The target is diaminopimelate epimerase from Bacteroidota.

Target sequence: MKISFYKYQGAGNDFIMLDGFSTSYDSGLDHRVVAALCDRRFGVGADGLIIINPLEELLDFEMLYYNADGKPGSMCGNGGRCAFQFARDLRIISDRSEFLATDVHEAFLHDDGNISLKMSDVKQVERLDARTFVVDTGSPHFVRIVDDIDAVDVFREGRAIRYSDAYKEKGINVNFIEILSDRIRIATYERGVEDETLACGTGVTASALVSMELNLLNGKIRVEAKGGTLFVEAERNTGNGQYVSVWLTGPAVKTFEGTIETEDIQRS

Starting minibinder sequence: MAESYRFSRRTPRPGLRIRVIIPRDQAEETIEYLRANRIRSPLFPDDLGAFRALLRSLRARGETEVDFPDAER

In silico complex, binder last:
């Protein structure tokens, strides 16, 4: 079996990209093949694997997402931007798209090369105390405002909250944010990874909405994660506390490409 | 002379042969970008100096392909 692959990254989160228009991947891949490819020691190395497939419908493509362990995962904001940029590089789309990744997602290209991805509406920003919030962006986010993000032991403090009685069974992503006059700095302990990640698009979204809820920032909100800078825009409905037209903007970059030749992995 | 470098590595468990293709004029920029963004791959030298020396050697020899040793400990 010979596979052509492409490497993309968005805000430090990297993916192996497969072109389902040139080769049929509509059944996906065996999880052991995916895990072997994503392995940073013996494979190509990646946080995950993304396949874009043709659709017969009005949508431009389907995105299949696999975690680095080879199990199917949920679409992430970094992966969605990478899939959009990959589809552009393949000339399947131009500067905007609607695509399927479990749900329909809308994206478009800015003049500066950043990509805006439409996020789900958010029902509310729930306040637990003066500095603590919970936001469901399609995944649950705990948001804690801190005075100095560089002083936070993200792994230890994030893990303590993640496995607290309130969240141990269902889990939650834990975001520590420092809100400045013109931007947010964020560090996220990501549920499912169970460690700090370089950037979490839904965590960035949740944190920007907290700053809007507090009337501290507005407009195109700049959020600085360790993996890169992202931007969030949303419209607040003050009558019901809902946030709509939520857009997450950030980079996606092709890094390299190649080929993989495989034998039967079960026999090897 | 081909327009791209090709770096190859074989992993015997599972039996994978991986080949990476980088345009010649982008090779140093690509590796520096990956390192600056903390994106690692076993298919490249980690040391930028070692990578530049490799590219210099390939240019001097008029070569564009490298087969690295098998990915075993």
């Amino acid at each position: 079996m010979k596979i052509s692959f492409y490497k993309y990254q968005g805000a430090g989160n990297d993916f192996i990209m497969l072109d389902g228009f040139s080769t049929s991947y509509d059944s996906g891949l065996d999880h052991r093949v995916v895990a072997a490819l994503c392995d940073r020691r013996f494979g190509v190395g990646a946080d995950g694997l993304i396949i874009i497939n043709p659709l017969e419908e009005l949508l431009d493509f389907e995105m299949l997402y696999y975690n680095a362990d080879g199990k199917p995962g949920s679409m992430c904001g970094n992966g969605g931007r990478c899939a959009f940029q990959f589809a552009r590089d393949l000339r399947i789309i131009s500067d905007r798209s609607e695509f399927l990744a479990t749900d329909v997602h809308e994206a478009f290209l800015h003049d500066d090369g950043n990509i805006s991805l439409k996020m789900s509406d958010v029902k509310q920003v729930e306040r637990l105390d003066a500095r603590t919030f919970v936001v469901d962006t399609g995944s649950p986010h705990f948001v804690r405002i801190v005075d100095d993000i560089d002083a936070v032991d993200v792994f230890r403090e994030g893990r303590a909250i993640r496995y607290s009685d309130a969240y141990k069974e269902k889990g939650i992503n834990v975001n520590f944010i420092e809100i400045l006059s013109d931007r947010i700095r964020i560090a996220t302990y990501e549920r499912g990874v169970e460690d700090e990640t370089l950037a979490c698009g839904t965590g960035v979204t949740a944190s920007a909405l907290v700053s809007m809820e507090l009337n501290l920032l507005n407009g195109k909100i700049r959020v600085e994660a360790k993996g890169g800078t992202l931007f969030v825009e949303a419209e607040r409905n003050t009558g019901n506390g809902q946030y709509v037209s939520v857009w997450l903007t950030g980079p996606a970059v092709k890094t390299f490409e190649g080929t993989i030749e495989t034998e039967d992995i079960q026999r090897s | 002379m081909a327009e791209s470098y090709r770096f190859s590595r074989r992993t015997p468990r599972p039996g994978l042969r991986i080949r990476v293709i980088i345009p010649r004029d982008q090779a140093e920029e690509t590796i520096e970008y990956l390192r600056a963004n903390r994106i690692r791959s076993p298919l490249f030298p980690d040391d930028l100096g070692a990578f530049r020396a490799l590219l210099r050697s390939l240019r001097a020899r008029g070569e564009t392909e490298v087969d690295f040793p098998d990915a075993e400990r």

Every structure and binding outcome here is a computed prediction, not a measurement.

Does the binder swap Leu16Tyr weaken or strengthen binding to the target? It is predicted to weaken it. Leu16, on the binder's second strand, rests against target Ala36 and Thr262. Tyrosine keeps Thr262 and reaches target Leu37, Ile260 and Ile265, but leaves Ala36. Meanwhile binder Pro14 loses target Ile265, and binder Ile21 loses target Gly258. The larger ring may make room for itself at the expense of packing elsewhere, and leucine stays.

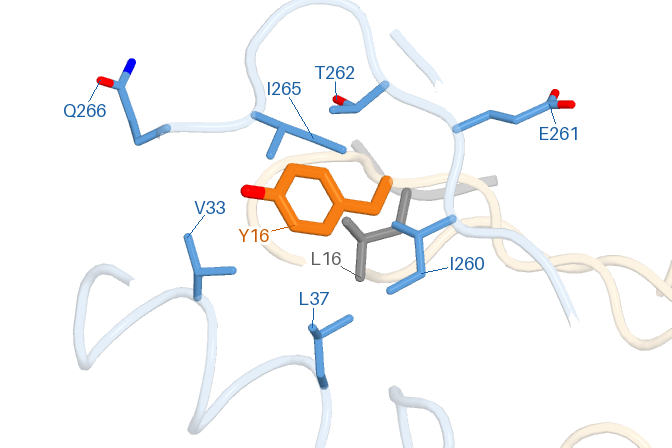
Leu16Tyr, with the old side chain gray, the new one orange, and target residues including Leu37, Ile260, Thr262 and Ile265 blue. These views use one predicted model apiece and draw its polar contacts as dashes; the description keeps to bonds found in a majority of the models.

Does Leu16Lys with Arg73Asp compromise binding? Yes, predicted binding is severely compromised, and the mutant cannot be placed reliably on the target. Lysine puts a charge where leucine met target Ala36 and Thr262, while aspartate reverses the charge of the binder's last residue, which had no stable partner. The cost of burying lysine is a plausible cause, though the swaps are not tested separately. Both are dropped.

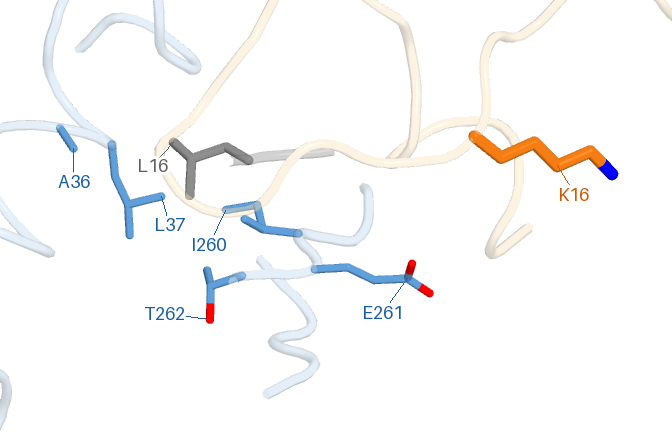
Leu16Lys, laid onto the earlier design's pose, with target Ala36, Leu37 and Ile260 to Thr262.

How does Ala71Ile change affinity for the target? It probably leaves it unchanged, by the prediction. Ala71, in the binder's tail, only grazes target Arg41 and Phe42. Isoleucine is long enough to lie against the Phe42 ring, but this hydrophobic contact brings no clear benefit and the swap is not kept.

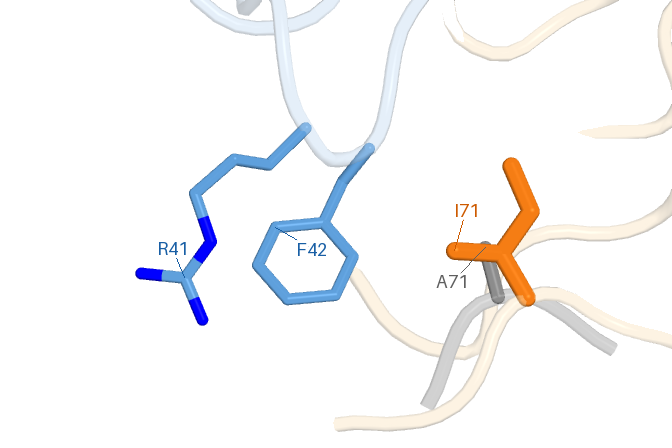
Ala71Ile beside target Arg41 and Phe42.

Would the mutant with Ile39His and Phe44His be a stronger or a weaker candidate for binding? Much weaker, it seems, with no dependable binding mode predicted. Both positions lie in the loop after the binder's first helix, where Ile39 contacts target Gln9 and Asp14, and Phe44 meets target Phe256. Histidine is more polar than either and probably replaces their packing poorly, although the loss cannot be assigned to one swap. Neither is retained.

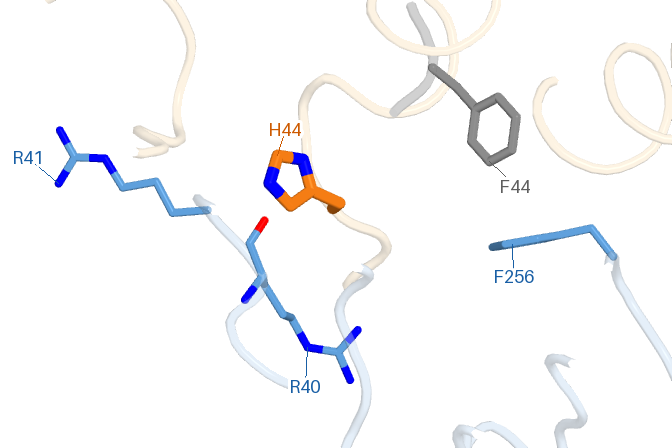
Phe44His, laid onto the earlier design's pose, with target Arg40, Arg41 and Phe256.

Does Leu34Ala weaken or strengthen binding? It weakens predicted binding greatly. Leu34 extends from the binder's first helix onto target Thr255 and Phe256, whereas alanine makes no lasting contact. Binder Arg19 also ends up near the similarly charged target Lys2, and binder Pro14 loses target Ile265. A methyl group is probably too short to cover this patch, so the starting sequence remains the best design so far.

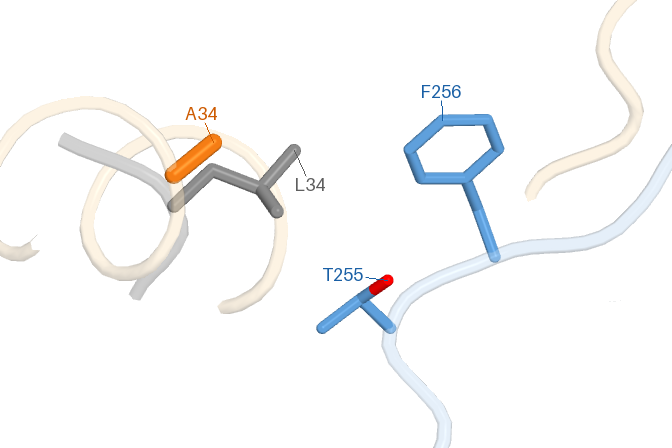
Leu34Ala with target Thr255 and Phe256.

Can you tell whether Arg19Thr compromises binding? It doesn't; it is predicted to strengthen it. Either residue at this second-strand position forms a backbone hydrogen bond with target Thr259. Nearby, binder Ile18 gains target Leu37, binder Pro14 trades target Ile265 for Val33, and binder Thr11 eases off target Phe42. Threonine's branched side chain favors strand geometry and may steady the pairing, and removing a positive charge near target Lys2 could also help. This mutant becomes the best design so far.

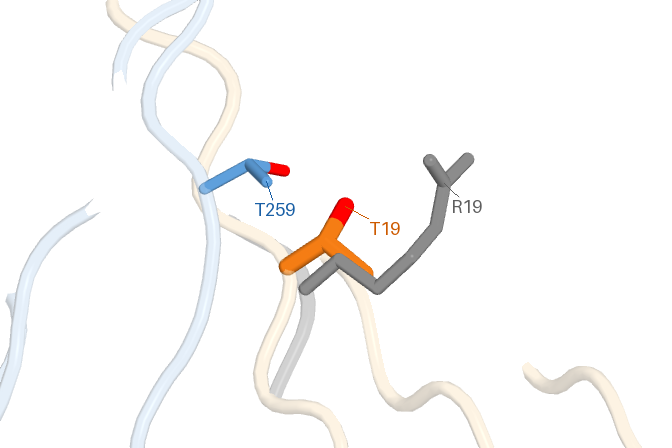
Arg19Thr alongside target Thr259.

How do Arg40Asp and Arg73Met together change affinity? The expected affinity stays about the same. Binder loop residue 40 hydrogen-bonds to the target's own Arg40 through its backbone in both designs, which may explain why charge reversal is tolerated. In the tail, methionine only brushes target Phe42, where arginine now rests. Binder Ile21 gains packing with target Glu257, while the losses include binder Arg17's salt bridge to target Glu261 and binder Ser41's hydrogen bond to target Val44. Neither swap is carried forward.

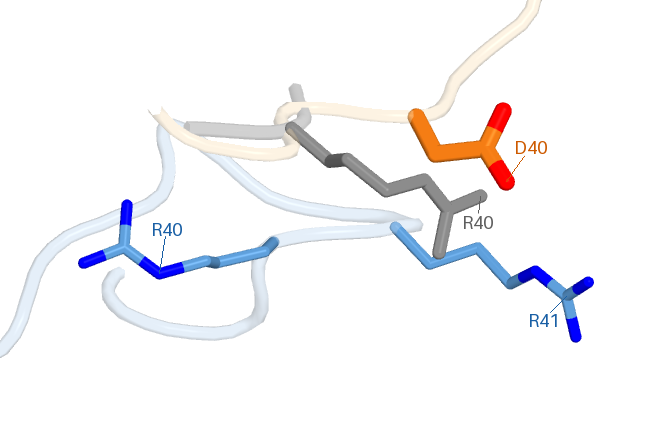
Arg40Asp, with the old binder laid onto the new pose, beside target Arg40 and Arg41.

Would the mutant with Thr11Phe and Gln26Glu be a stronger or a weaker candidate? Stronger, the prediction suggests. Thr11, on the binder's first strand, skims target Ala36, Phe42 and Gly43, while phenylalanine settles against Phe42. Binder loop residue 26 has no consistent target contact in either form. Binder Pro12 loses target Phe42, Pro14 loses target Val33, and Arg17 loses its salt bridge. Packing between the aromatic rings plausibly outweighs these losses, though the glutamate may contribute. Both swaps join Thr19 in the best design so far.

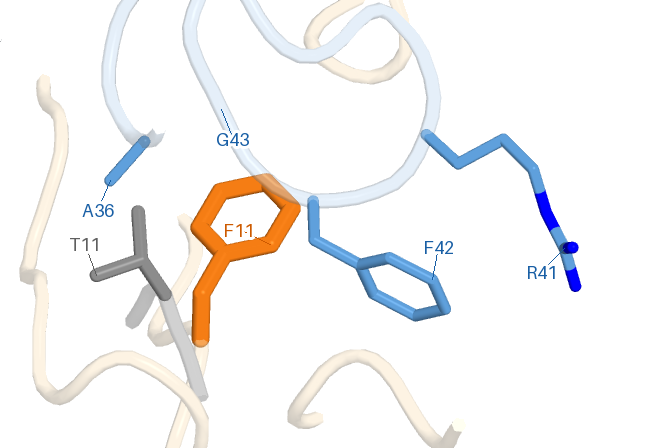
Thr11Phe with target Ala36, Arg41, Phe42 and Gly43.

Does Thr19Leu with Ser41Val weaken or strengthen binding? Neither; predicted binding is steady. Leucine preserves the strand's backbone bond to target Thr259, so that pairing does not require threonine. In the binder's loop, valine exchanges serine's hydrogen bond to the target Val44 backbone for hydrophobic contact with target Phe256. Binder Pro42 also replaces binder Leu43 against Val44. Gains and losses may cancel, and the pair is set aside.

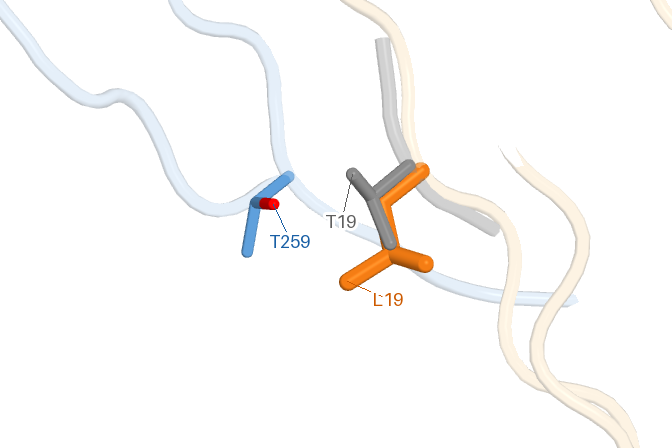
Thr19Leu alongside target Thr259.

Does Pro14Ser compromise binding? No, modelled binding is intact. Pro14, in the loop between the binder's first two strands, leans on target Ala36. Serine instead hydrogen-bonds to the backbone of target Phe42, and binder Arg13 takes over from binder Arg73 in packing against that residue. A polar contact seems able to stand in for a small nonpolar one, but with no gain, proline stays.

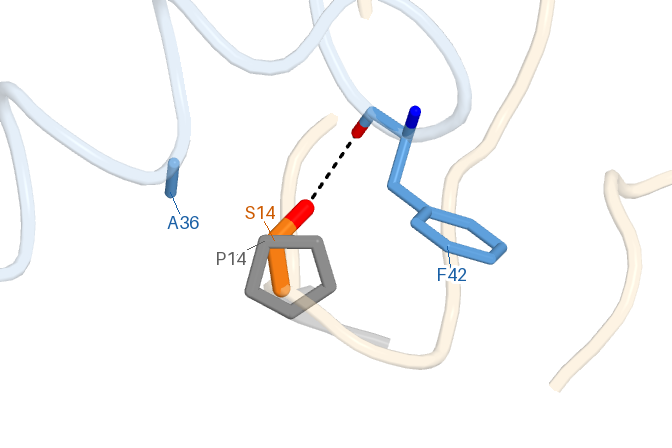
Pro14Ser with target Ala36 and Phe42.

How do Phe11Trp and Arg17Gln change affinity? They probably lower it, according to the prediction. Tryptophan still lies against target Phe42, and glutamine keeps the second strand's backbone bond to target Glu261. The losses come elsewhere: binder Pro14 leaves target Ala36, and binder Asn37 and Arg40 lose hydrogen bonds to target Gln9 and Arg40, respectively. The bulkier ring may shift the binder, or removing arginine may reduce attraction to Glu261. Both swaps are discarded.

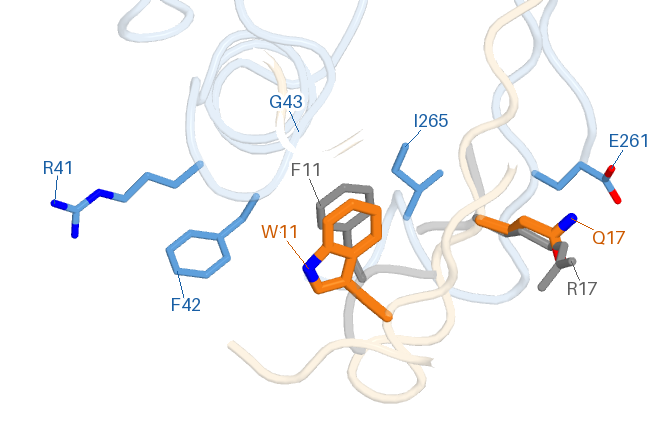
Phe11Trp and Arg17Gln with target residues including Arg41, Phe42 and Glu261.

Would the mutant with Asp67Glu and Ala71Leu be a stronger or a weaker candidate? Stronger, it seems from the prediction. Position 67, on the binder's third strand, has no regular target partner before or after. Leu71 reaches target Phe42, which alanine did not hold, and salt bridges form from binder Arg17 to target Glu261 and from binder Arg73 to target Asp39. Isoleucine reached Phe42 earlier without benefit, so that contact alone is an incomplete explanation. Leucine's shape, the presence of binder Phe11 or the accompanying glutamate could make the difference. Both swaps enter the best design so far.

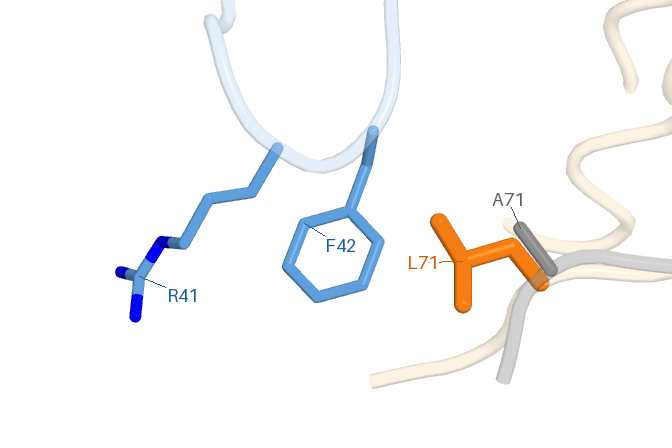
Ala71Leu beside target Arg41 and Phe42.

Does Arg13Pro with Arg56Glu weaken or strengthen binding? It weakens it in the prediction. Proline gives up the light touch that Arg13 makes on target Phe42 from the binder's loop, and neighboring Pro12 moves against that ring. Position 56, in the binder's second helix, makes no persistent contact either way. Binder Arg73 loses its salt bridge to target Asp39. A second consecutive proline may restrict the loop unfavorably, though the charge reversal could also matter. Neither is kept.

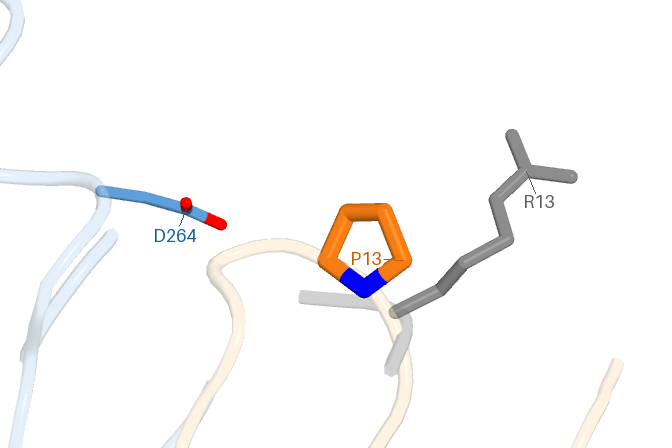
Arg13Pro with target Asp264.

Does Pro14Ser compromise binding now that Glu67 and Leu71 are present? No, predicted binding is about the same. This time serine merely grazes target Ala36, where proline sat, and binder Arg73 again loses its salt bridge to target Asp39. That bridge therefore seems dispensable, and its loss is unlikely to explain the previous mutant by itself. Proline is retained.

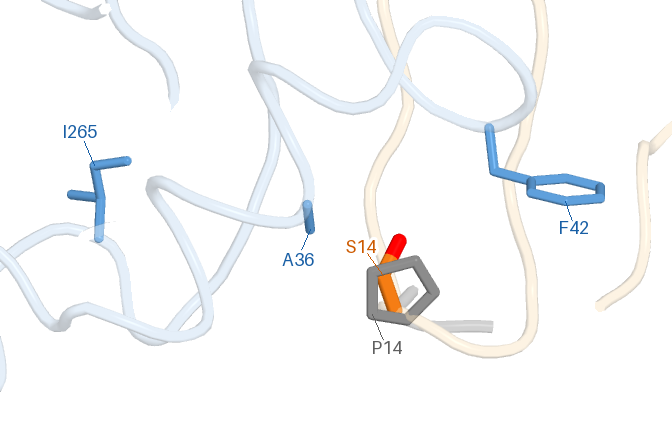
Pro14Ser with target Ala36, Phe42 and Ile265.

How do Arg13Pro and Arg24Ile change affinity? They probably lower the computed affinity. Binder residue 13 trades a faint contact with target Phe42 for one with target Ser268, while binder loop residue 24 engages the target in neither form. Binder Pro12 again meets Phe42, Ile21 gains packing with target Glu257, and the Arg73 salt bridge disappears. With a similar result beside two different swaps, Pro13 is the likely cause, although it is never tested alone. The pair is dropped.

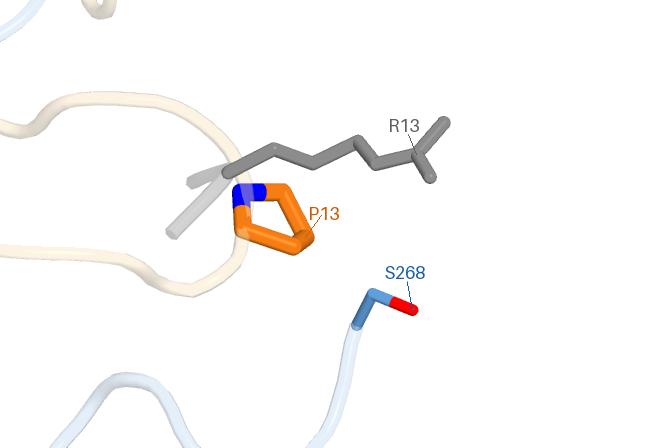
Arg13Pro with target Ser268.

The best design overall carries Thr11Phe, Arg19Thr, Gln26Glu, Asp67Glu and Ala71Leu, and is predicted to bind far better than the start, with a confidently modelled interface.

Final sequence: MAESYRFSRRFPRPGLRITVIIPRDEAEETIEYLRANRIRSPLFPDDLGAFRALLRSLRARGETEVEFPDLER

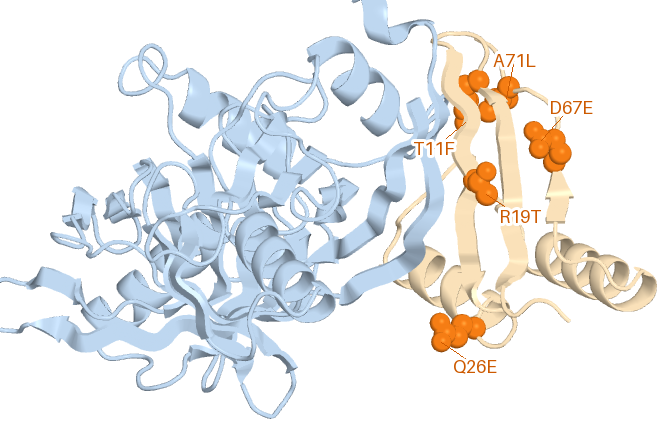
The final complex, with the target pale blue, the binder pale orange and side chains that differ from the start as orange spheres.

The predictions favor a binder strand whose residues 17, 19 and 21 pair through their backbones with target Glu261, Thr259 and Glu257. Threonine does better than arginine at 19, and leucine is tolerated there alongside Val41. The alternating binder positions carry aliphatic side chains: Leu16 on target Ala36 and Leu37, Ile18 on target Phe5, Gly43 and Val44, and Val20 on target Phe256.

They also favor hydrophobic cover for two target rings: Phe256 by binder Leu34 and Phe44, and Phe42 by binder Phe11 and Leu71, though each of the latter arrived with another swap. Binder Tyr33 and Asn37 hydrogen-bond to target Gln9, with binder Ile39 packed alongside. Binder positions 14, 40, 41 and 73 appear more forgiving.

The predictions disfavor tyrosine at binder position 16 and especially alanine at 34. On the less certain evidence of paired swaps, they also argue against lysine at 16, histidines at 39 and 44, proline at 13, and tryptophan at 11 combined with glutamine at 17.